Mutations at the interface of a minibinder and a Nocardiopsis NTP pyrophosphatase

The starting design is a 94-residue minibinder that lays two helices against a mostly helical stretch of its target, an NTP pyrophosphatase from Nocardiopsis. Every structure and binding effect described here is predicted by computation, not measured.

Target sequence, possibly one domain of the enzyme: MDVDRLTAEVEHVSRAYAARFGIERDADWFVLKLHEEMGELTQAFLALDGRGRAKGLDDRERSARFRAELADVFCHVLLLADHHGVDLTAEVRAKWLDRWGASQGSQRSAQGLSEGSVDGVQ

Starting binder sequence: GAKELKIKNLTQKIQLSIKIIKDNIDNAKDVIRAAKRKANGDDSDDDDEDLDDLSGVEFTETDISLIAYAIVSIAVVSRMLLEFLKKLYIVLNQ

The two are predicted to dock like this:
Amino acid sequence: MDVDRLTAEVEHVSRAYAARFGIERDADWFVLKLHEEMGELTQAFLALDGRGRAKGLDDRERSARFRAELADVFCHVLLLADHHGVDLTAEVRAKWLDRWGASQGSQRSAQGLSEGSVDGVQ
Amino acid sequence: GAKELKIKNLTQKIQLSIKIIKDNIDNAKDVIRAAKRKANGDDSDDDDEDLDDLSGVEFTETDISLIAYAIVSIAVVSRMLLEFLKKLYIVLNQ
Repeated sequence: MDVDRLTAEVEHVSRAYAARFGIERDADWFVLKLHEEMGELTQAFLALDGRGRAKGLDDRERSARFRAELADVFCHVLLLADHHGVDLTAEVRAKWLDRWGASQGSQRSAQGLSEGSVDGVQ
Repeated sequence: GAKELKIKNLTQKIQLSIKIIKDNIDNAKDVIRAAKRKANGDDSDDDDEDLDDLSGVEFTETDISLIAYAIVSIAVVSRMLLEFLKKLYIVLNQ
């Protein structure tokens, strides 16, 4: 699934969630949500690294929490970009791939990517 | 009406801002507690451990960066929170 298709599916879920709970998804909300998810990702990272307050969780539970929070951060980056009309693929190409990839030579030709599942947002 | 919706939406943003600030404070505390446990060589599980005494505690560069990130996030979100509070005050006095 490419970035545009994933963004559209994540946007659909987020819009339904916001309607259900009476949330106005304005510019401030998207930035605040990204801050919230980054904080939760940091908390999950500290727990995974043995520095957190998640005493009592086993390694499997800590890993699952970290992976879920990482997905939440990614989804909220997609939502913020969509709200502001940012073409992430174009920006990544210009800032990362064209500047860095060109100097290293490209070995990125294969893609055998599978379709991912859509997980619920919050 | 429109006034009630504005109040609801501002209240939600205020609540979200407070949660973000609290989460970052907790994350910074977790980093400090972990560094303190390493210095003291004990396995404390008390969230209320005294953080006023950092004698002998060594912070890694990663520790400092995590704490600095939390502080910056708190500062940015606190400014947004102040703006939401000011807007709420205006709406409530209309």

The binder's first helix runs the length of the site. At one end, its Asn9 and Lys13 meet target Glu24 and Asp26. In the middle, its Leu16 and Ile20 cover target Leu32 and neighbouring residues, and farther along it passes target Gly39 and Leu46 to reach a loop bearing Arg51 and Arg53. The second helix lies alongside, setting Val77 against target His35, and Met80 and Phe84 against target Asp28 and Leu32. All mutations are in the binder, and each variant is built on and compared with the current lead, initially this design.

The pair p.Leu66Arg and p.Phe84Gln, applied to this binder, yields a looser predicted binder of the target. Leu66 only grazes target Thr42, Phe45, Leu46 and Arg51, while Phe84 rests on target Asp28 and Leu32. The variant cannot be placed reliably. Putting a positive charge near target Arg51 and taking an aromatic ring off target Leu32 could each be costly, but their effects cannot be separated.

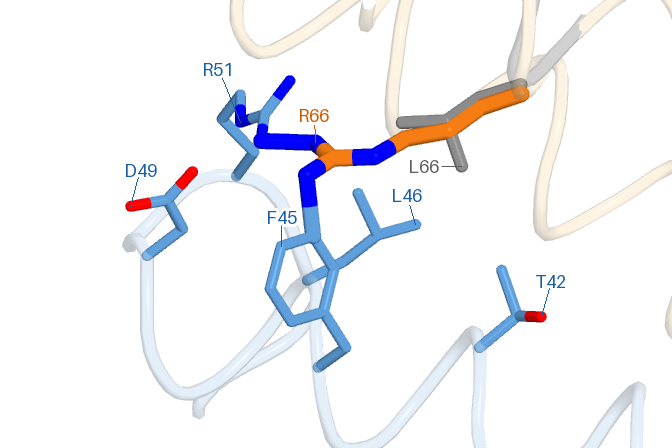
The p.Leu66Arg site, with the old side chain in gray, the new one in orange, and target Thr42, Phe45, Leu46, Asp49 and Arg51 in blue. Dashes in these pictures mark polar contacts in a single prediction; a bond that most other predictions lack is treated as absent in the text.

Taken together, p.Asn27His and p.Phe84Tyr appear binding-neutral in the prediction. Like asparagine, His27 hydrogen-bonds to the backbone of target Gly39 and lies against Thr42 and Gln43, though it trades packing on Leu46 for packing on Gly39. Tyr84 keeps the ring contacts with target Asp28 and Leu32 and adds a hydrogen bond to Asp28, while binder Asp30 comes off target Gly52. The main interactions survive without an evident net gain, and neither mutation is kept.

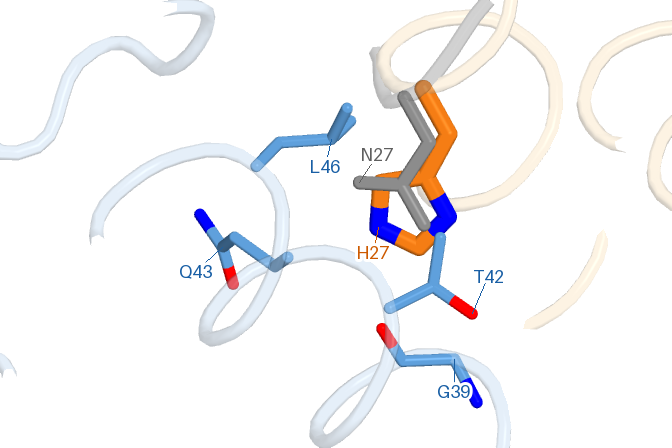
The p.Asn27His site with target Gly39, Thr42, Gln43 and Leu46.

Under p.Leu16Asn, predicted affinity for the target goes down. Leu16 nestles against target Leu32, Lys33 and Glu36, and even the charged members of that group offer it hydrocarbon stems. No dependable structure emerges for the variant, but a short polar amide is probably a poor cover for this surface.

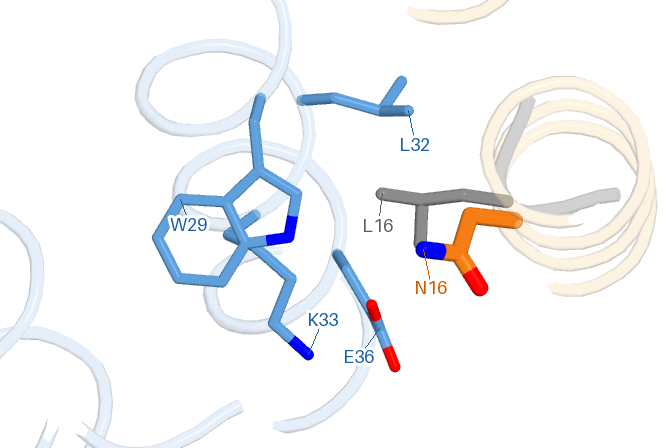
The p.Leu16Asn site with target Trp29, Leu32, Lys33 and Glu36.

Modelled binding after p.Asn27Gln deteriorates. Glutamine keeps the amide with which Asn27 engages the backbone of target Gly39, but carries it one methylene farther out. The new arrangement is uncertain. Since histidine can preserve that hydrogen bond, the reach of the polar group may matter more than its identity.

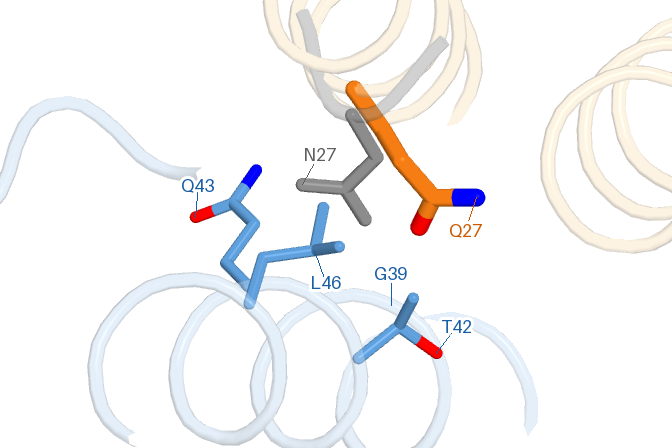
The p.Asn27Gln site with target Gly39, Thr42, Gln43 and Leu46.

When p.Ala34Arg is applied, binding to the target is expected to weaken. Ala34 sits directly against target Arg51, so an arginine here plausibly brings both crowding and charge repulsion. That is an inference from the starting structure, as the variant has no well-defined placement.

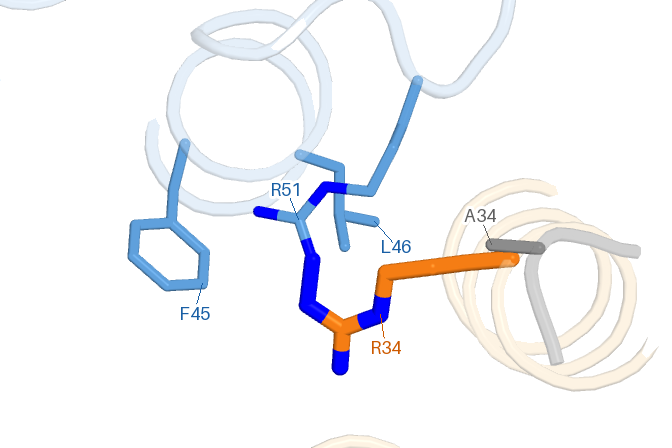
The p.Ala34Arg site with target Phe45, Leu46 and Arg51.

With p.Ile20Asn and p.Ser73Tyr, the computed association seems to deteriorate. Ile20 fits among target Leu32, His35 and Glu36, while Ser73 just brushes His35. The new contacts cannot be trusted, and the cause could be lost hydrophobic packing, added bulk beside the histidine, or both.

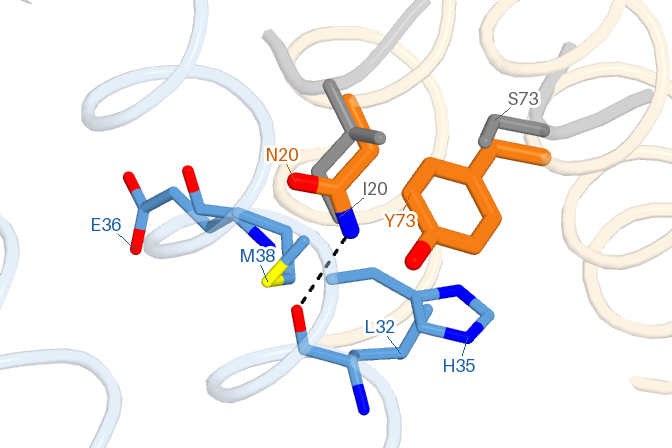
The p.Ile20Asn and p.Ser73Tyr sites with target Leu32, His35, Glu36 and Met38.

The mutation p.Ser73Leu yields a binder predicted to hold the target more loosely. Although the serine hardly reaches target His35, a light contact need not mean there is a cavity to fill. The variant's position is unresolved, but the result suggests a preference for a small or polar residue here. The starting design remains the current lead.

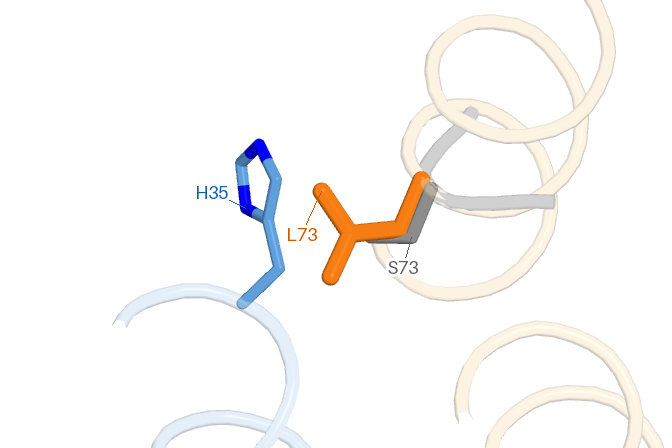
The p.Ser73Leu site with target His35.

Taken on its own, p.Asp23Ile appears to favor binding in the model. Asp23 holds its negative charge close to target Glu40, whereas isoleucine is neutral and settles onto target Gly39. A glycine leaves an open patch on a helix, so the gain probably combines covering that patch with relieving repulsion. This variant becomes the current lead.

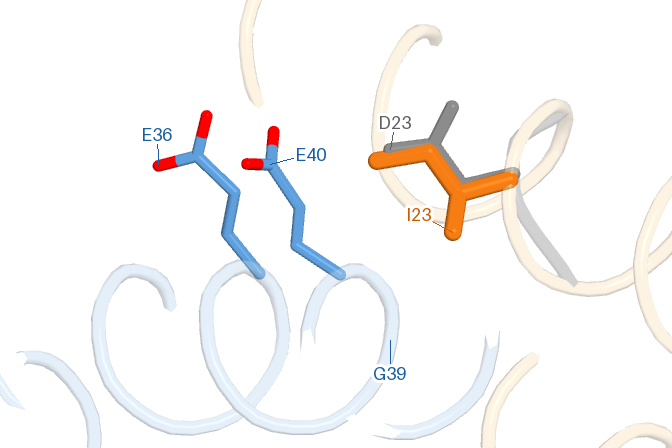
The p.Asp23Ile site with target Glu36, Gly39 and Glu40.

Under p.Asn9His, computed affinity goes up. Asn9 hydrogen-bonds to target Glu24. The histidine instead leans on Glu24 and hydrogen-bonds to the backbone of target Gly22. Its ring seems to suit this loop by supplying both a flat packing face and a polar edge, and the mutation is carried forward.

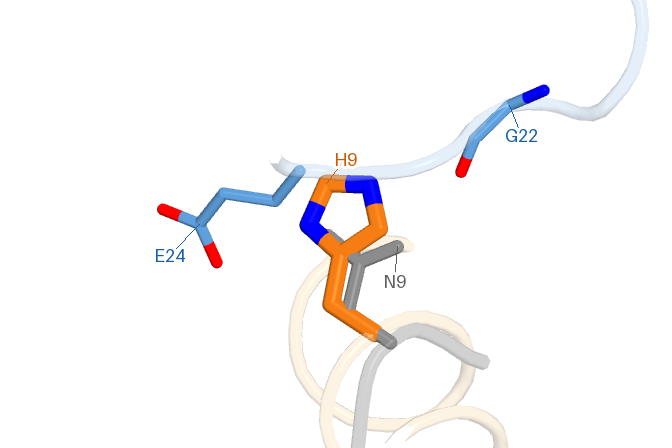
The p.Asn9His site with target Gly22 and Glu24.

Predicted binding after p.Ile23His deteriorates. The side chain's contact shifts from target Gly39 to Glu40, and binder Tyr69 loses its packing against target Met38. Neither aspartate nor histidine covers the glycine as isoleucine does, which supports a need for nonpolar packing at this spot. Ile23 stays.

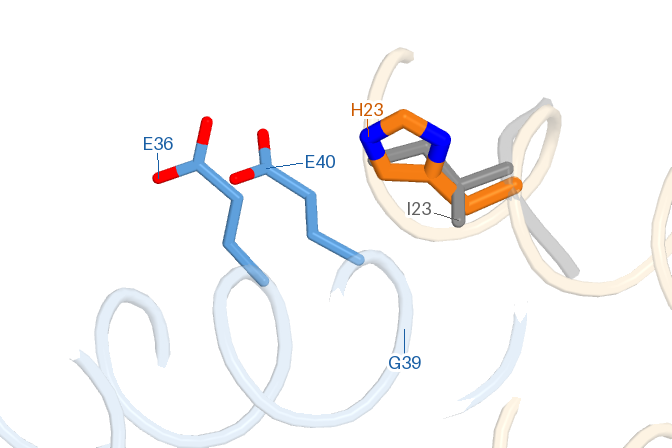
The p.Ile23His site with target Glu36, Gly39 and Glu40.

When p.Thr62Ser is applied, contact with the target is predicted to strengthen. Thr62 only skims target Arg51, whereas serine forms a hydrogen bond with it, perhaps because the hydroxyl orients more freely without the neighbouring methyl. Binder Tyr69 again loses its packing on target Met38, so that contact looks dispensable. The serine joins the current lead.

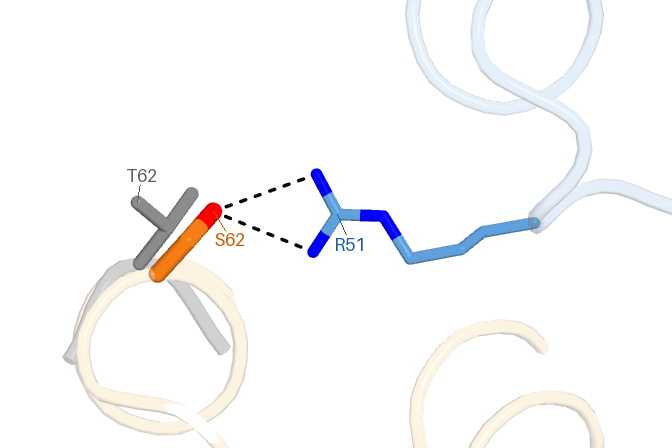
The p.Thr62Ser site with target Arg51.

With p.Ser62Asp and p.Glu83Arg, the modelled association seems to improve. Asp62 gives up the hydrogen bond to target Arg51 and, despite its complementary charge, finds no lasting partner. Position 83 goes the other way: the glutamate has no stable target contact, but arginine makes a salt bridge with target Asp28. Binder Lys13 also gains packing on target Leu32, and binder Val76 on target His35. The new bridge is an attractive explanation, though neither mutation is tested alone. Both are kept.

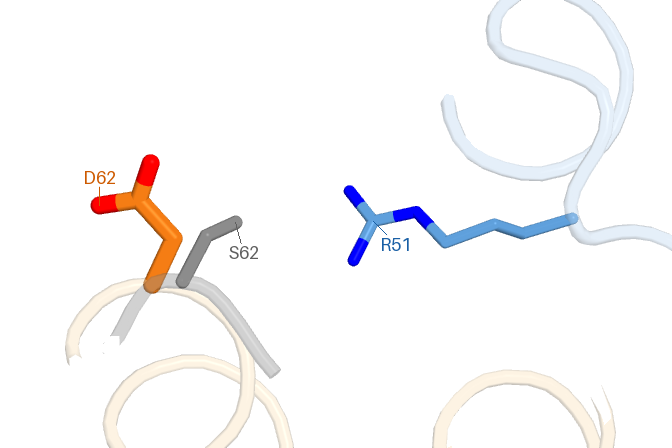
The p.Ser62Asp site with target Arg51.

The pair p.Tyr69Met and p.Val72Gly, applied to the current lead, yields a tighter predicted binder. Tyr69 by now makes only glancing contact with target Met38 and Thr42, while the more flexible methionine fits against Thr42. Position 72 has no persistent target contact as either valine or glycine. Nearby, binder Ser73 gains a hydrogen bond to target His35, and binder Val77 reaches target Leu32. Trimming bulk may let the second helix seat better, but the credit cannot be divided. Both mutations go forward.

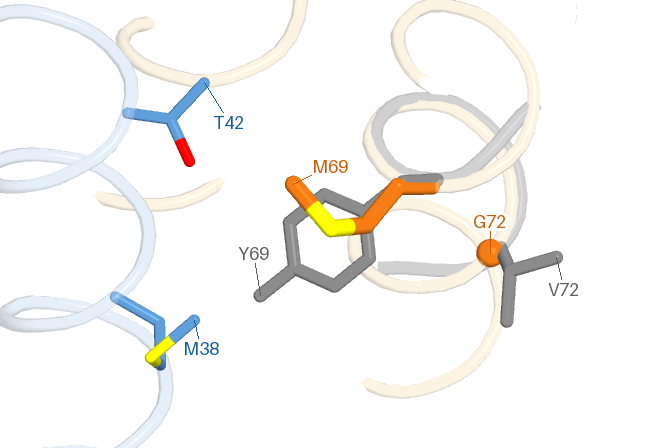
The p.Tyr69Met and p.Val72Gly sites with target Met38 and Thr42.

Taken on its own, p.Lys13Trp appears to disfavor predicted binding strongly. In the current lead, Lys13 forms salt bridges with target Glu24 and Asp26 and lies across Asp28 and Leu32. Tryptophan touches Glu24 and Asp26 but cannot balance their charge, which is the likely problem. Hydrogen bonds also disappear between binder Gln12 and the backbone of target Phe21, and between binder Ser73 and target His35.

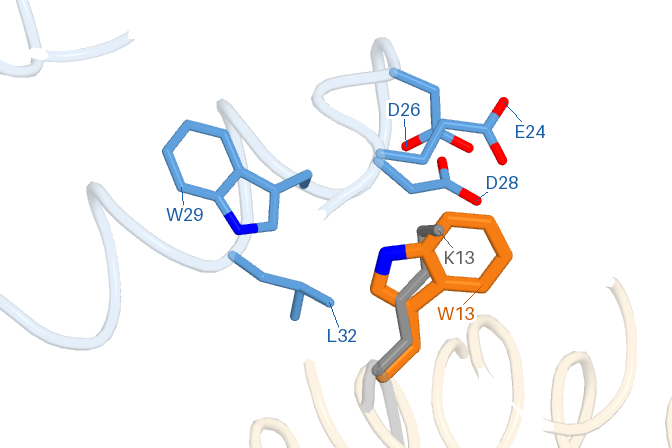
The p.Lys13Trp site with target Glu24, Asp26, Asp28, Trp29 and Leu32.

Under p.Lys19Ile, expected affinity goes down. Lys19 runs along target Glu36 and pairs its charge with both Glu36 and Glu40. Isoleucine loses those salt bridges and scarcely reaches Glu36. The residue that suits position 23 thus fares poorly one helical turn away, where length and positive charge seem to count. The lysine stays.

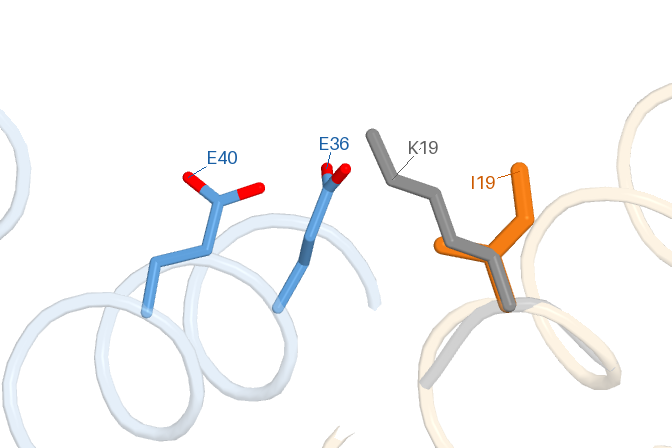
The p.Lys19Ile site with target Glu36 and Glu40.

Computed binding after p.Leu16Asn, now made in the current lead, deteriorates sharply. This time the contacts can be read: asparagine retains only a faint touch on target Leu32, Lys33 and Glu36, where leucine packs against all of them. Binder Ser73 loses its hydrogen bond to target His35, and new packing of binder Asp30 on target Arg53 does not compensate. A loss in both backgrounds argues for hydrophobic bulk at this position.

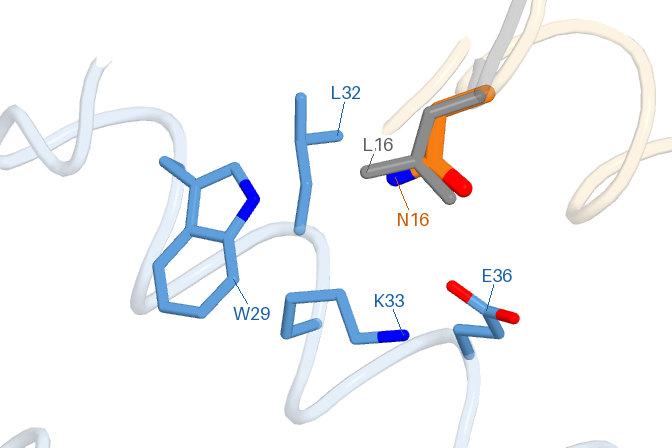
The p.Leu16Asn site with target Trp29, Leu32, Lys33 and Glu36.

When p.Lys13Asn and p.Asp30Glu are applied, binding is predicted to weaken greatly. Asn13 hydrogen-bonds to target Asp26 and still touches Leu32, but the lysine's salt bridges are gone. Where Asp30 rests on target Gly52, Glu30 engages target Arg53 through packing, a salt bridge and a backbone hydrogen bond. Binder Arg37 gains a hydrogen bond to the backbone of target Arg51, and binder Asp45 packs against target Arg53. Binder Gln12 switches its backbone partner from target Phe21 to Gly22, and binder Ser73 loses its bond to target His35. Given the tryptophan result, removing Lys13 plausibly outweighs the added contacts, although the effect of Glu30 alone is unknown. Neither mutation is kept.

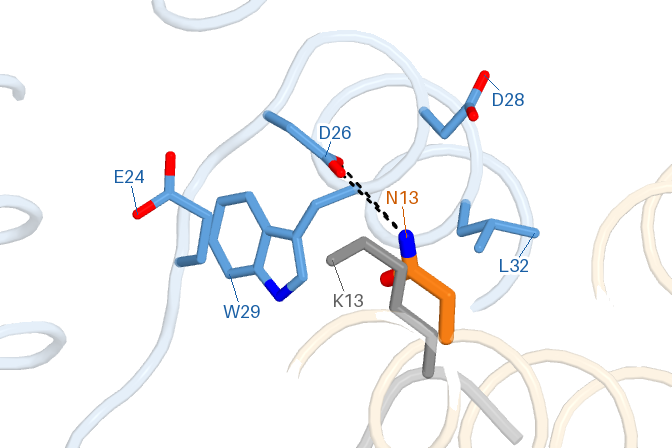
The p.Lys13Asn site with target Glu24, Asp26, Asp28, Trp29 and Leu32.

The best design overall differs from the start by p.Asn9His, p.Asp23Ile, p.Thr62Asp, p.Tyr69Met, p.Val72Gly and p.Glu83Arg. It is predicted to bind far better than the starting design, and its interface is modelled with confidence.

Final binder sequence: GAKELKIKHLTQKIQLSIKIIKINIDNAKDVIRAAKRKANGDDSDDDDEDLDDLSGVEFTEDDISLIAMAIGSIAVVSRMLLRFLKKLYIVLNQ

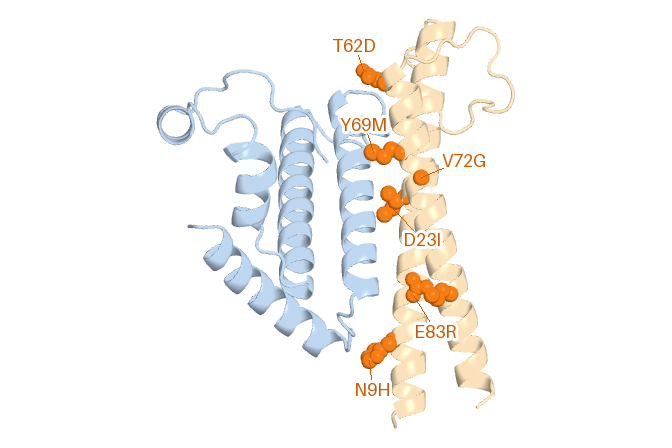
The whole final complex, with the target in pale blue, the binder in pale orange, and side chains that differ from the start as orange spheres.

The predictions favor a binder with a hydrophobic centre and positive charges facing the target's acids. Binder Leu16 and Ile20, supported by Val76, Val77, Met80 and Phe84, cover the region around target Leu32 and His35, and Ile23 extends that cover over target Gly39. Binder Lys13 pairs with target Glu24 and Asp26, and Lys19 with target Glu36 and Glu40. Binder Arg83 on target Asp28 and Met69 on target Thr42 fit the same picture, though each arrives with a second mutation. Compact polar side chains supply hydrogen bonds: binder His9 and Asn27 to the target backbone, and Ser73 to target His35.

The predictions argue most strongly against giving up the lysine at binder position 13 or the leucine at 16. They also disfavor a short hydrophobic residue at 19, aspartate or histidine at 23, a longer amide at 27, arginine at 34 opposite target Arg51, and added bulk at 73.